The target is large ribosomal subunit protein uL29 from Myxococcia, a small protein that helps build the large subunit of the ribosome. The binder is a nanobody, which meets its target mainly through three loops, CDR1, CDR2 and CDR3. Every structure here, and every verdict on binding, is computed; none is measured. Residues are numbered sequentially along each chain as shown.

Target sequence: MIAKELRTKDDKELNVLLAEARSKLFDHKIKNGIHQLVDVSQIRKTRREIARIETILRSREIAKASQAEQE

Starting nanobody: QVQLVESGGGLVQAGGSLRLSCAASGSVSLIVKMGWYRQAPGKQRELVAVIYASGSTKYADSVEGRSTISSDNAKNTVYLQLSSLKPEDTAVYYCNANLLRNVRNGEVENYWGQGTQVTVSS

In silico complex, binder last:
């Protein structure tokens, strides 16, 4: 999911997406038998999605703290 | 408290089929992931099939093409259909779930069932 779509989500929705992405990352790292290849591109893609979600949540947290100080 | 209850295991002849069920009961919050892992004697636990809240799935290569994971969200239940069973599929199959613990930070709680034995005879 791209950052533009993620920014339409509220904090609760983003935290659900974050939980799912973290769960996917764990599963992409697991090797399943002798011939199982680790899909490096899926690991990288999932890490980038996690980072996008965390960045949006962090900037919203900073914005809330700044607004509280201006009152 | 959440409990995962597995069913559908047992003894099956090679080439046969099984359907495993896992139901989450108790104080079930939003399920982020539900699925199946297995452990054969002397081996590490491995992923078999999982389904995520979004509906996306992941299968182990060893069961891809002969397994289907599905969910019934109204019942908090996941099903795994295995066909063309092989002696190599003999293992204890464990249900696993990630449930959302805290919506404010994305923390999950991880739950495991007690496991159900699947034995495939030749």

The site is a helical face of the target. Acidic residues (Glu13, Glu20, Asp27) and basic ones (Lys12, Lys24, Lys31) surround a small nonpolar patch of Val16, Leu17 and Ala19, with polar Asn15 and Ser23 nearby. A binder here has to satisfy charges and cover greasy surface together. The starting nanobody is the first reference; each mutant is compared with the reference of the moment.

Consider Val50→Ile/Tyr52→Phe/Ser56→Asn/Asn105→Ala. In CDR2 of the reference, Tyr52 lies against target Glu20, Ser23 and Lys24 and hydrogen-bonds to Asp27, Ser56 hydrogen-bonds to Lys24, and Val50 grazes Asp27. Asn105, in CDR3, only brushes Asn15, Leu18 and Arg22. What happens to binding?

Result: The mutant is expected to reduce affinity sharply, and the reference stays. The model finds no reliable placement, so no new contacts can be read. Phe lacks the hydroxyl of Tyr, which may cost polar contact near Asp27, but the four substitutions cannot be separated.

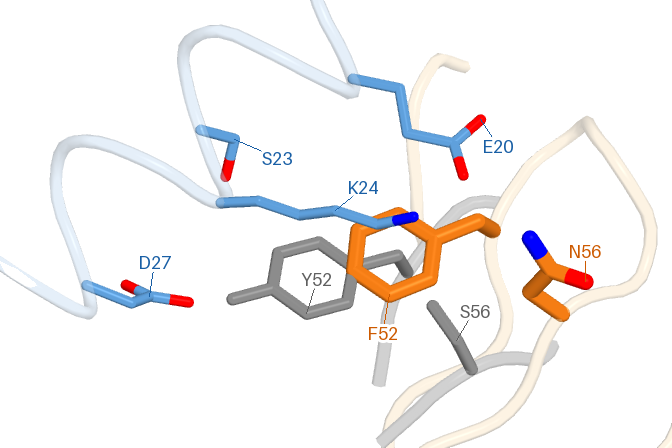
Tyr52→Phe and Ser56→Asn near target Glu20, Ser23, Lys24 and Asp27, with the old side chains gray, the new ones orange and the target's residues blue. Only one of the repeated predictions is pictured each time, with dashes for its possible hydrogen bonds; the text goes by what most predictions agree on, which may be fewer bonds.

Now take Ser56→Glu alone. Ser56 is a small polar CDR2 residue, hydrogen-bonded to target Lys24. Does a longer, negatively charged side chain serve better?

Result: It is predicted to be harmful, and the reference is kept. Glu56 does form a salt bridge with Lys24 and lies along it, but it also sits close to Glu20. Repulsion between these two negative charges probably offsets the gain. Elsewhere, Lys58 loses its packing against Asp27, and Val103 its backbone hydrogen bond to Asn15.

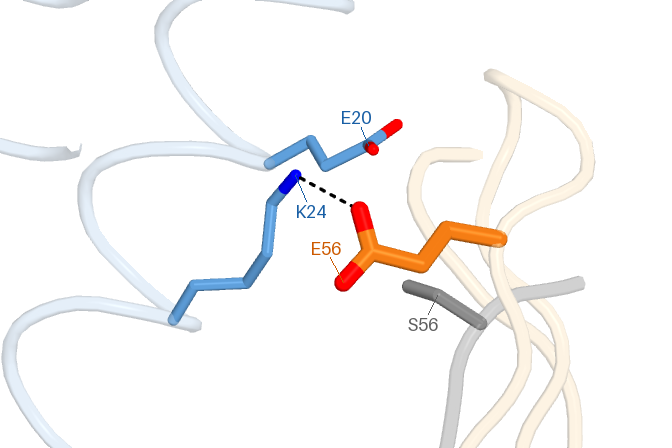
Ser56→Glu beside target Glu20 and Lys24.

The next mutant is Leu30→Gly/Tyr52→Gly/Ala53→Gly/Arg104→Phe. Leu30, in CDR1, covers target Val16; Tyr52 makes the contacts already described; Ala53 scarcely meets Glu20; and Arg104, in CDR3, gives a backbone hydrogen bond to Asn15. How does the complex respond?

Result: The mutant is predicted to destabilize the complex severely, so the reference is unchanged. Its placement is too uncertain for contacts to be assigned. Gly has no side chain to cover the target, a likely handicap at positions 30 and 52, though no single substitution can be blamed.

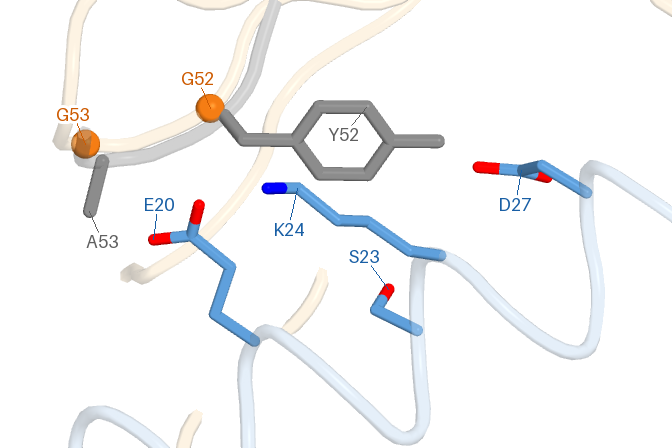
Tyr52→Gly and Ala53→Gly, with the mutant laid onto the earlier design's pose, near target Glu20, Ser23, Lys24 and Asp27.

Asn98→Gln lengthens a CDR3 side chain while keeping its amide group. Asn98 hydrogen-bonds to target Ser23. Does the extra length matter?

Result: Predicted affinity increases, and the mutant becomes the reference. Gln98 still hydrogen-bonds to Ser23, but the whole binder shifts. Leu30 now reaches Lys12, Lys33 hydrogen-bonds to Ser23, and the backbone of Ala53 hydrogen-bonds to Glu20. In exchange, Tyr37 and Leu47 lose contacts with Asp27, and Tyr52 loses packing on Ser23. The longer amide probably suits this new placement better.

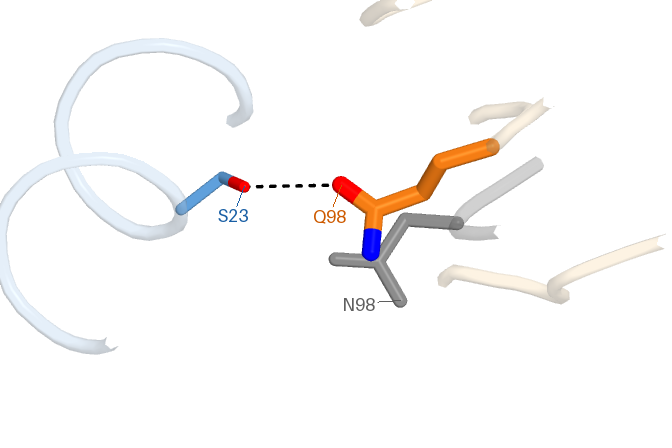
Asn98→Gln at target Ser23.

Next comes Ala53→Tyr, in CDR2. Ala53 contributes its backbone hydrogen bond to target Glu20 and little else. What does a large aromatic side chain do here?

Result: The mutant is more likely to bind, by the model, and is the new reference. Tyr53 keeps the backbone hydrogen bond and spreads over Glu13, Val16 and Leu17. A large, partly nonpolar ring plausibly suits this mixed patch. Lys33 also gains packing on Ser23, Ser56 a hydrogen bond to Glu20, and Lys58 packing on Asp27, while Leu100 leaves Ala19.

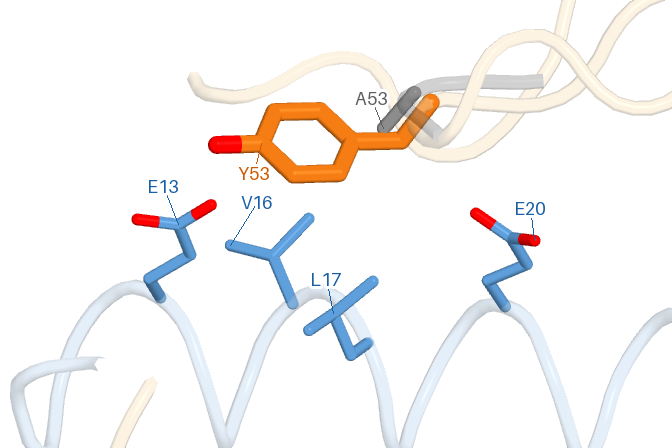
Ala53→Tyr over target Glu13, Val16, Leu17 and Glu20.

Suppose Leu30→Val/Tyr52→Trp/Tyr53→His/Ser54→Thr are made together. Leu30 covers target Lys12 and Val16, and Tyr52 and Tyr53 have the contacts described above. Ser54, also in CDR2, hydrogen-bonds to Glu20 through both backbone and side chain. Is the set tolerated?

Result: It is expected to reduce affinity greatly, and the reference stands. Trp52 gains a hydrogen bond to Ser23 but loses the one to Asp27; Val30 no longer reaches Lys12; His53 keeps Val16 but leaves Glu13 and Leu17. Thr54 keeps its hydrogen bonds. His is smaller and more polar than Tyr, which may weaken cover of the patch, but the substitutions are not isolated.

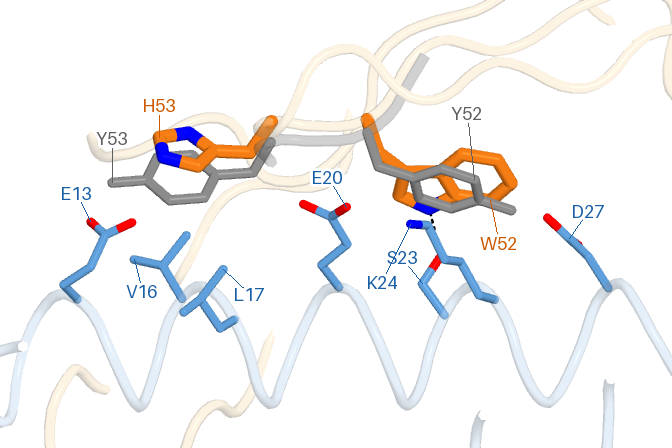
Tyr52→Trp and Tyr53→His near target Glu13, Val16, Leu17, Glu20, Ser23, Lys24 and Asp27.

Another set is Tyr53→Arg/Ser54→His/Ser56→Asp/Val103→Leu. Tyr53 covers the nonpolar patch, Ser54 hydrogen-bonds to target Glu20, and Ser56 to both Glu20 and Lys24. Val103, in CDR3, rests on Asn15. Do the added charge and bulk help?

Result: The mutant is less likely to bind, by the model, and is not carried forward. Arg53 lies on Val16 and Glu20 but gives up Glu13 and Leu17. His54 keeps its hydrogen bonds and adds packing on Leu17; Asp56 trades its hydrogen bonds for a salt bridge with Lys24; Leu103 moves to Lys12. Leu30 loses its packing. Charged Arg may suit the greasy patch less than Tyr, though the effects are mixed together.

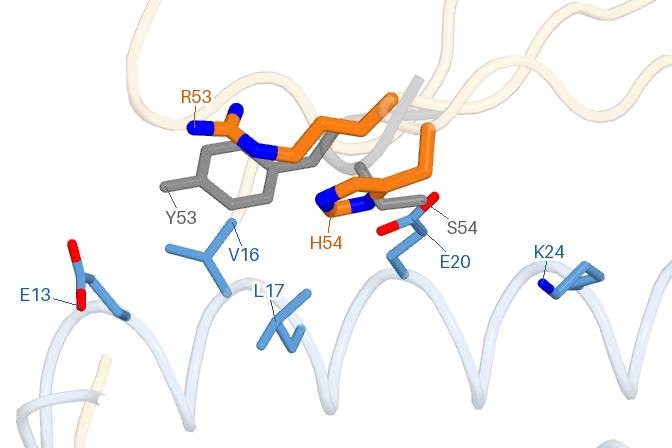
Tyr53→Arg and Ser54→His near target Glu13, Val16, Leu17, Glu20 and Lys24.

What of Leu30→Ile/Tyr53→Thr/Ser54→Thr/Ser56→Val? The four old residues cover target Lys12 and Val16, cover Glu13, Val16 and Leu17, hydrogen-bond to Glu20, and hydrogen-bond to Glu20 and Lys24, in that order.

Result: Predicted affinity decreases by a wide margin, leaving the reference in place. No dependable pose emerges, so the new contacts stay unknown. Val56 cannot offer a side-chain hydrogen bond and Thr53 is much smaller than Tyr; either may contribute, but neither is tested alone.

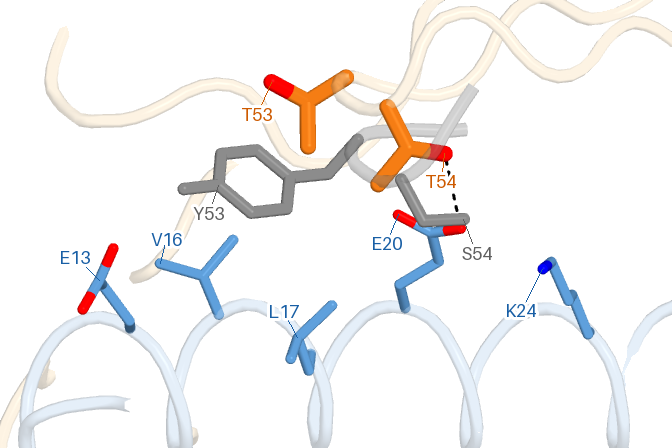
Tyr53→Thr and Ser54→Thr near target Glu13, Val16, Leu17, Glu20 and Lys24.

Gly106→Pro is a single substitution in CDR3, at a residue with no lasting contact to the target. Can a larger, stiffer residue find a use there?

Result: It is predicted to be harmless, with affinity about level, and the reference is retained. Pro106 now touches Asn15, Leu18 and Ala19, and Val103 regains a backbone hydrogen bond to Asn15, while Ser56 loses its hydrogen bond to Glu20. The contacts do not show why the additions bring no predicted benefit.

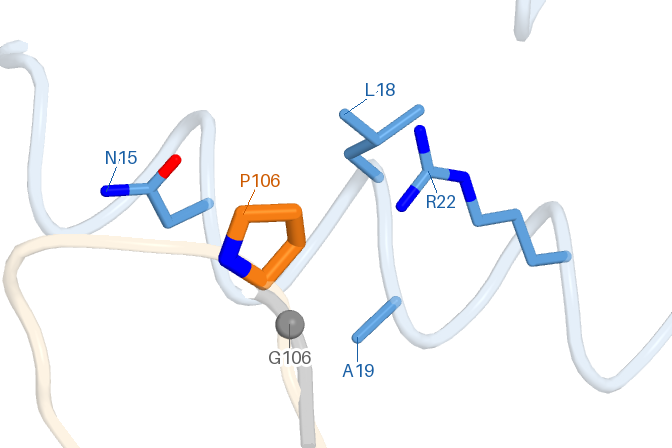
Gly106→Pro near target Asn15, Leu18, Ala19 and Arg22.

Now try Ile31→Phe/Tyr53→His/Ser54→His/Val103→His. Ile31, in CDR1, merely skims target Val16; Tyr53 covers Glu13, Val16 and Leu17; Ser54 hydrogen-bonds to Glu20; Val103 rests on Asn15. What follows?

Result: The mutant is predicted to destabilize the complex strongly, and the reference holds. Phe31 makes no lasting contact. His53 retains only Val16, losing even the backbone hydrogen bond to Glu20. His54 keeps its hydrogen bonds, and His103 shifts to Lys12. As before, His probably covers the patch less fully than Tyr, but three other changes accompany it.

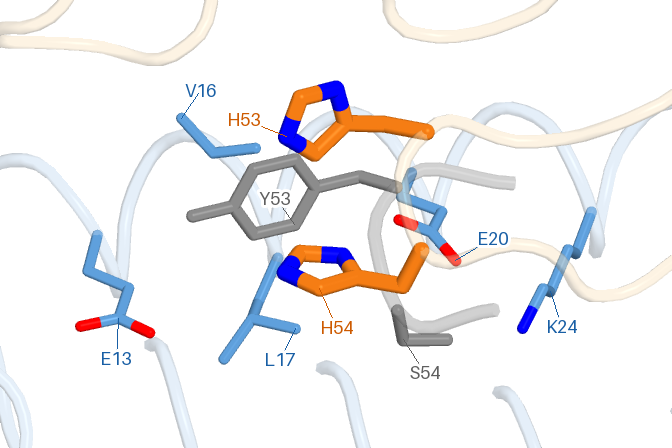
Ser54→His and Tyr53→His near target Glu13, Val16, Leu17, Glu20 and Lys24.

Leu30→Phe exchanges one nonpolar CDR1 side chain for another. Leu30 covers target Lys12 and Val16. Does an aromatic ring improve on it?

Result: Predicted affinity is essentially unchanged, so the reference remains. Phe30 covers the same two residues. Both side chains are large and nonpolar, which likely explains the tolerance.

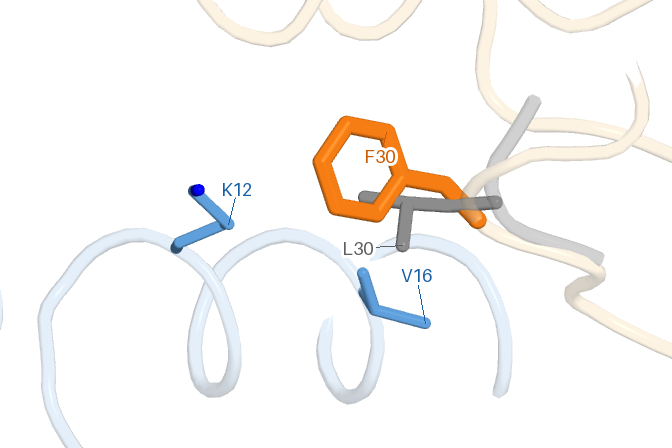
Leu30→Phe against target Lys12 and Val16.

With Tyr52→Leu, position 52 is tested alone. Tyr52 lies on target Glu20, Ser23 and Lys24 and hydrogen-bonds to Asp27. Is nonpolar bulk enough?

Result: The substitution is expected to reduce affinity severely; the reference persists. Leu52 still lies on Glu20 and Lys24 but loses Ser23 and the hydrogen bond to Asp27. Lys33 loses its salt bridge with Asp27, and Ser56 its hydrogen bond to Glu20. Leu has no polar group to offer Asp27, a probable part of the cost.

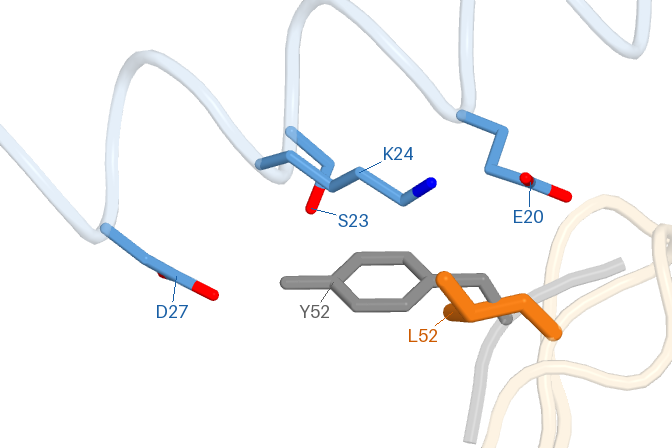
Tyr52→Leu near target Glu20, Ser23, Lys24 and Asp27.

Val32→Ile/Tyr53→Asp/Ser54→Trp/Gln98→Ser spans all three loops. Val32, in CDR1, covers target Ala19 and Glu20; Tyr53 covers the nonpolar patch; Ser54 hydrogen-bonds to Glu20, and Gln98 to Ser23. Where does this leave the binder?

Result: The mutant is far less likely to bind, by the model, and the reference is untouched. The binder lands elsewhere: Ile32 meets Ala63, Trp54 lies on Arg60, Ala63 and Lys64, Asp53 just grazes Arg7, and Ser98 grazes Ser66. Asp53 would bring negative charge near Glu13 and Glu20, which may disfavor the original site, but the cause cannot be isolated.

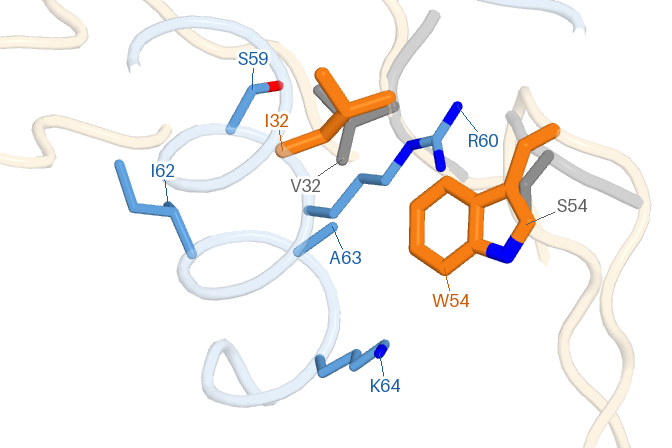
Ser54→Trp and Val32→Ile, with the old binder laid onto the new pose, near target Ser59, Arg60, Ile62, Ala63 and Lys64.

Tyr52→Ala removes most of the same CDR2 side chain, which lies on target Glu20, Ser23 and Lys24 and hydrogen-bonds to Asp27. How much depends on it?

Result: A great deal: predicted affinity decreases steeply, and the reference is kept. Ala52 touches only Glu20. The Lys33 salt bridge with Asp27 and the Ser56 hydrogen bond to Glu20 disappear too. Ala is too small to replace the ring's cover and has no hydroxyl.

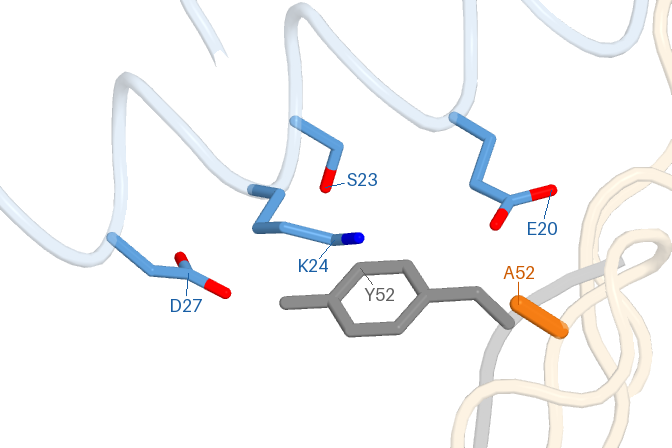
Tyr52→Ala near target Glu20, Ser23, Lys24 and Asp27.

Leu30→Met puts a flexible nonpolar side chain at the CDR1 position that covers target Lys12 and Val16. Is the shape critical?

Result: The change is predicted to be neutral, and the reference does not move. Met30 covers the same pair; Leu100 gains Ala19 while Ser56 loses its hydrogen bond to Glu20. Similar size and polarity probably account for the match.

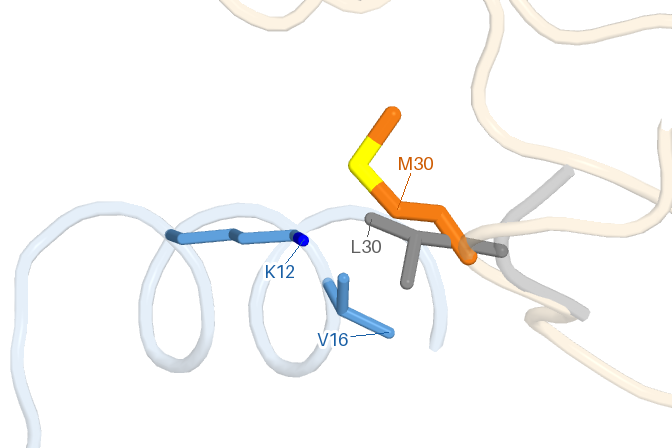
Leu30→Met against target Lys12 and Val16.

Consider Lys58→Leu/Arg104→Gly/Glu107→Gln/Val108→Leu. Lys58, in CDR2, lies on target Asp27 and His28, hydrogen-bonds to His28 and forms a salt bridge with Asp39. In CDR3, Arg104 and Glu107 have no lasting contact, and Val108 only skims Ala19. Is giving up the charge at 58 affordable?

Result: The mutant is predicted to be helpful and becomes the reference. Leu58 lies on Asp27, His28 and Lys31, without the old polar contacts. Leu47 gains Asp27, Tyr59 a backbone hydrogen bond to Lys31, and Asp61 a salt bridge with Lys31. Removing a positive charge near Lys31 may help, but the CDR3 substitutions, whose contacts barely change, could also contribute.

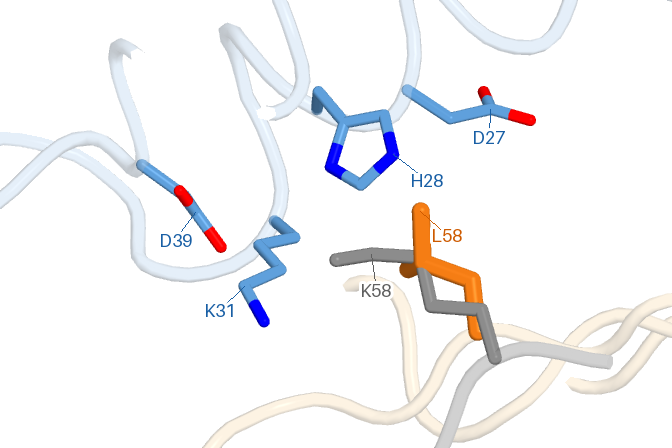
Lys58→Leu near target Asp27, His28, Lys31 and Asp39.

Tyr59→Asp alters a CDR2 residue whose backbone hydrogen-bonds to target Lys31. Does the side chain matter?

Result: Hardly, by the model: affinity is predicted to stay about the same, and the reference continues. Asp59 keeps the backbone hydrogen bond, which does not depend on the side chain, and Tyr53 gains a hydrogen bond to Glu13.

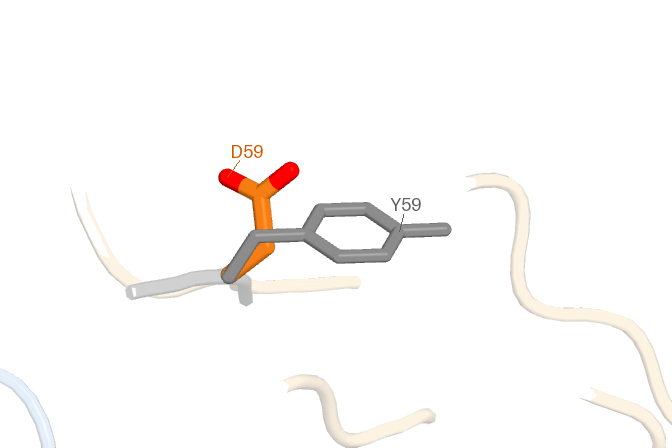
Tyr59→Asp, with no target residue close enough to be drawn.

Finally, weigh Tyr53→Ala/Leu58→Ser/Val103→Pro/Gln107→Glu. Tyr53 covers target Glu13, Val16 and Leu17; Leu58 covers Asp27, His28 and Lys31; Val103 rests on Lys12 and Asn15; Gln107 touches nothing steadily. What is the effect?

Result: It is expected to reduce affinity drastically, so the reference stays. Ala53 keeps only its backbone hydrogen bond to Glu20, Ser58 scarcely meets Lys31, Pro103 loses Lys12, and Glu107 remains without contact. Asp61 also loses its salt bridge with Lys31. Smaller side chains at 53 and 58 probably leave surface uncovered, though their shares are unknown.

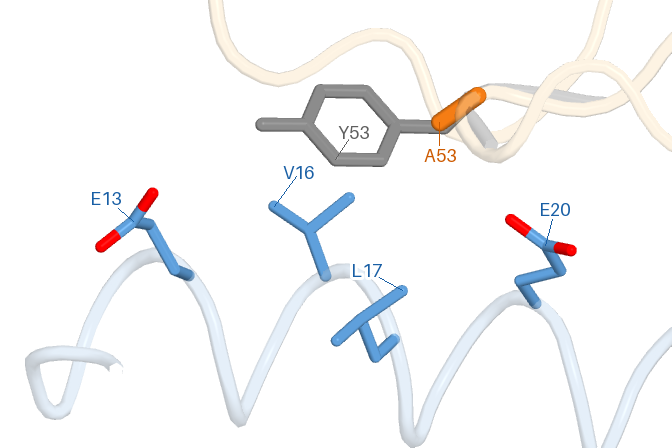
Tyr53→Ala near target Glu13, Val16, Leu17 and Glu20.

The best design overall is therefore the reference carrying Asn98→Gln, Ala53→Tyr and Lys58→Leu/Arg104→Gly/Glu107→Gln/Val108→Leu. It is predicted to bind far better than the starting nanobody.

Best design: QVQLVESGGGLVQAGGSLRLSCAASGSVSLIVKMGWYRQAPGKQRELVAVIYYSGSTLYADSVEGRSTISSDNAKNTVYLQLSSLKPEDTAVYYCNAQLLRNVGNGQLENYWGQGTQVTVSS

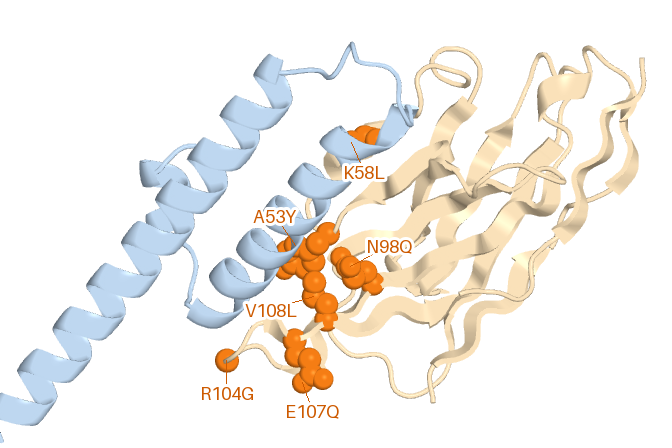
The whole final complex, with the target pale blue, the binder pale orange and the side chains that differ from the start shown as orange spheres.

What does this target want from a binder? The predictions favor Tyr at 52 most clearly: Leu and Ala each fail there alone, so both ring and hydroxyl seem useful beside Glu20, Lys24 and Asp27. At 53 they favor Tyr over Ala across Glu13, Val16 and Leu17; the mutants with His, Arg, Thr, Asp or Ala there all do worse, but always with other changes. Position 30 wants a large nonpolar side chain, with Leu, Phe and Met about equal.

Position 98 favors Gln over Asn for reaching Ser23. At 56, small polar Ser fits between Glu20 and Lys24, and Glu is best avoided. Ser54 serves Glu20 well, although its replacements are never tested alone. Leu58 looks favorable beside Asp27, His28 and Lys31, with the credit shared. Lys33 complements Asp27, and Asp61 complements Lys31, but neither is varied. Positions 59 and 106 appear tolerant of the single changes tried. Overall, the predictions favor keeping the Tyr pair, covering the nonpolar patch, and placing no negative charge close to Glu20.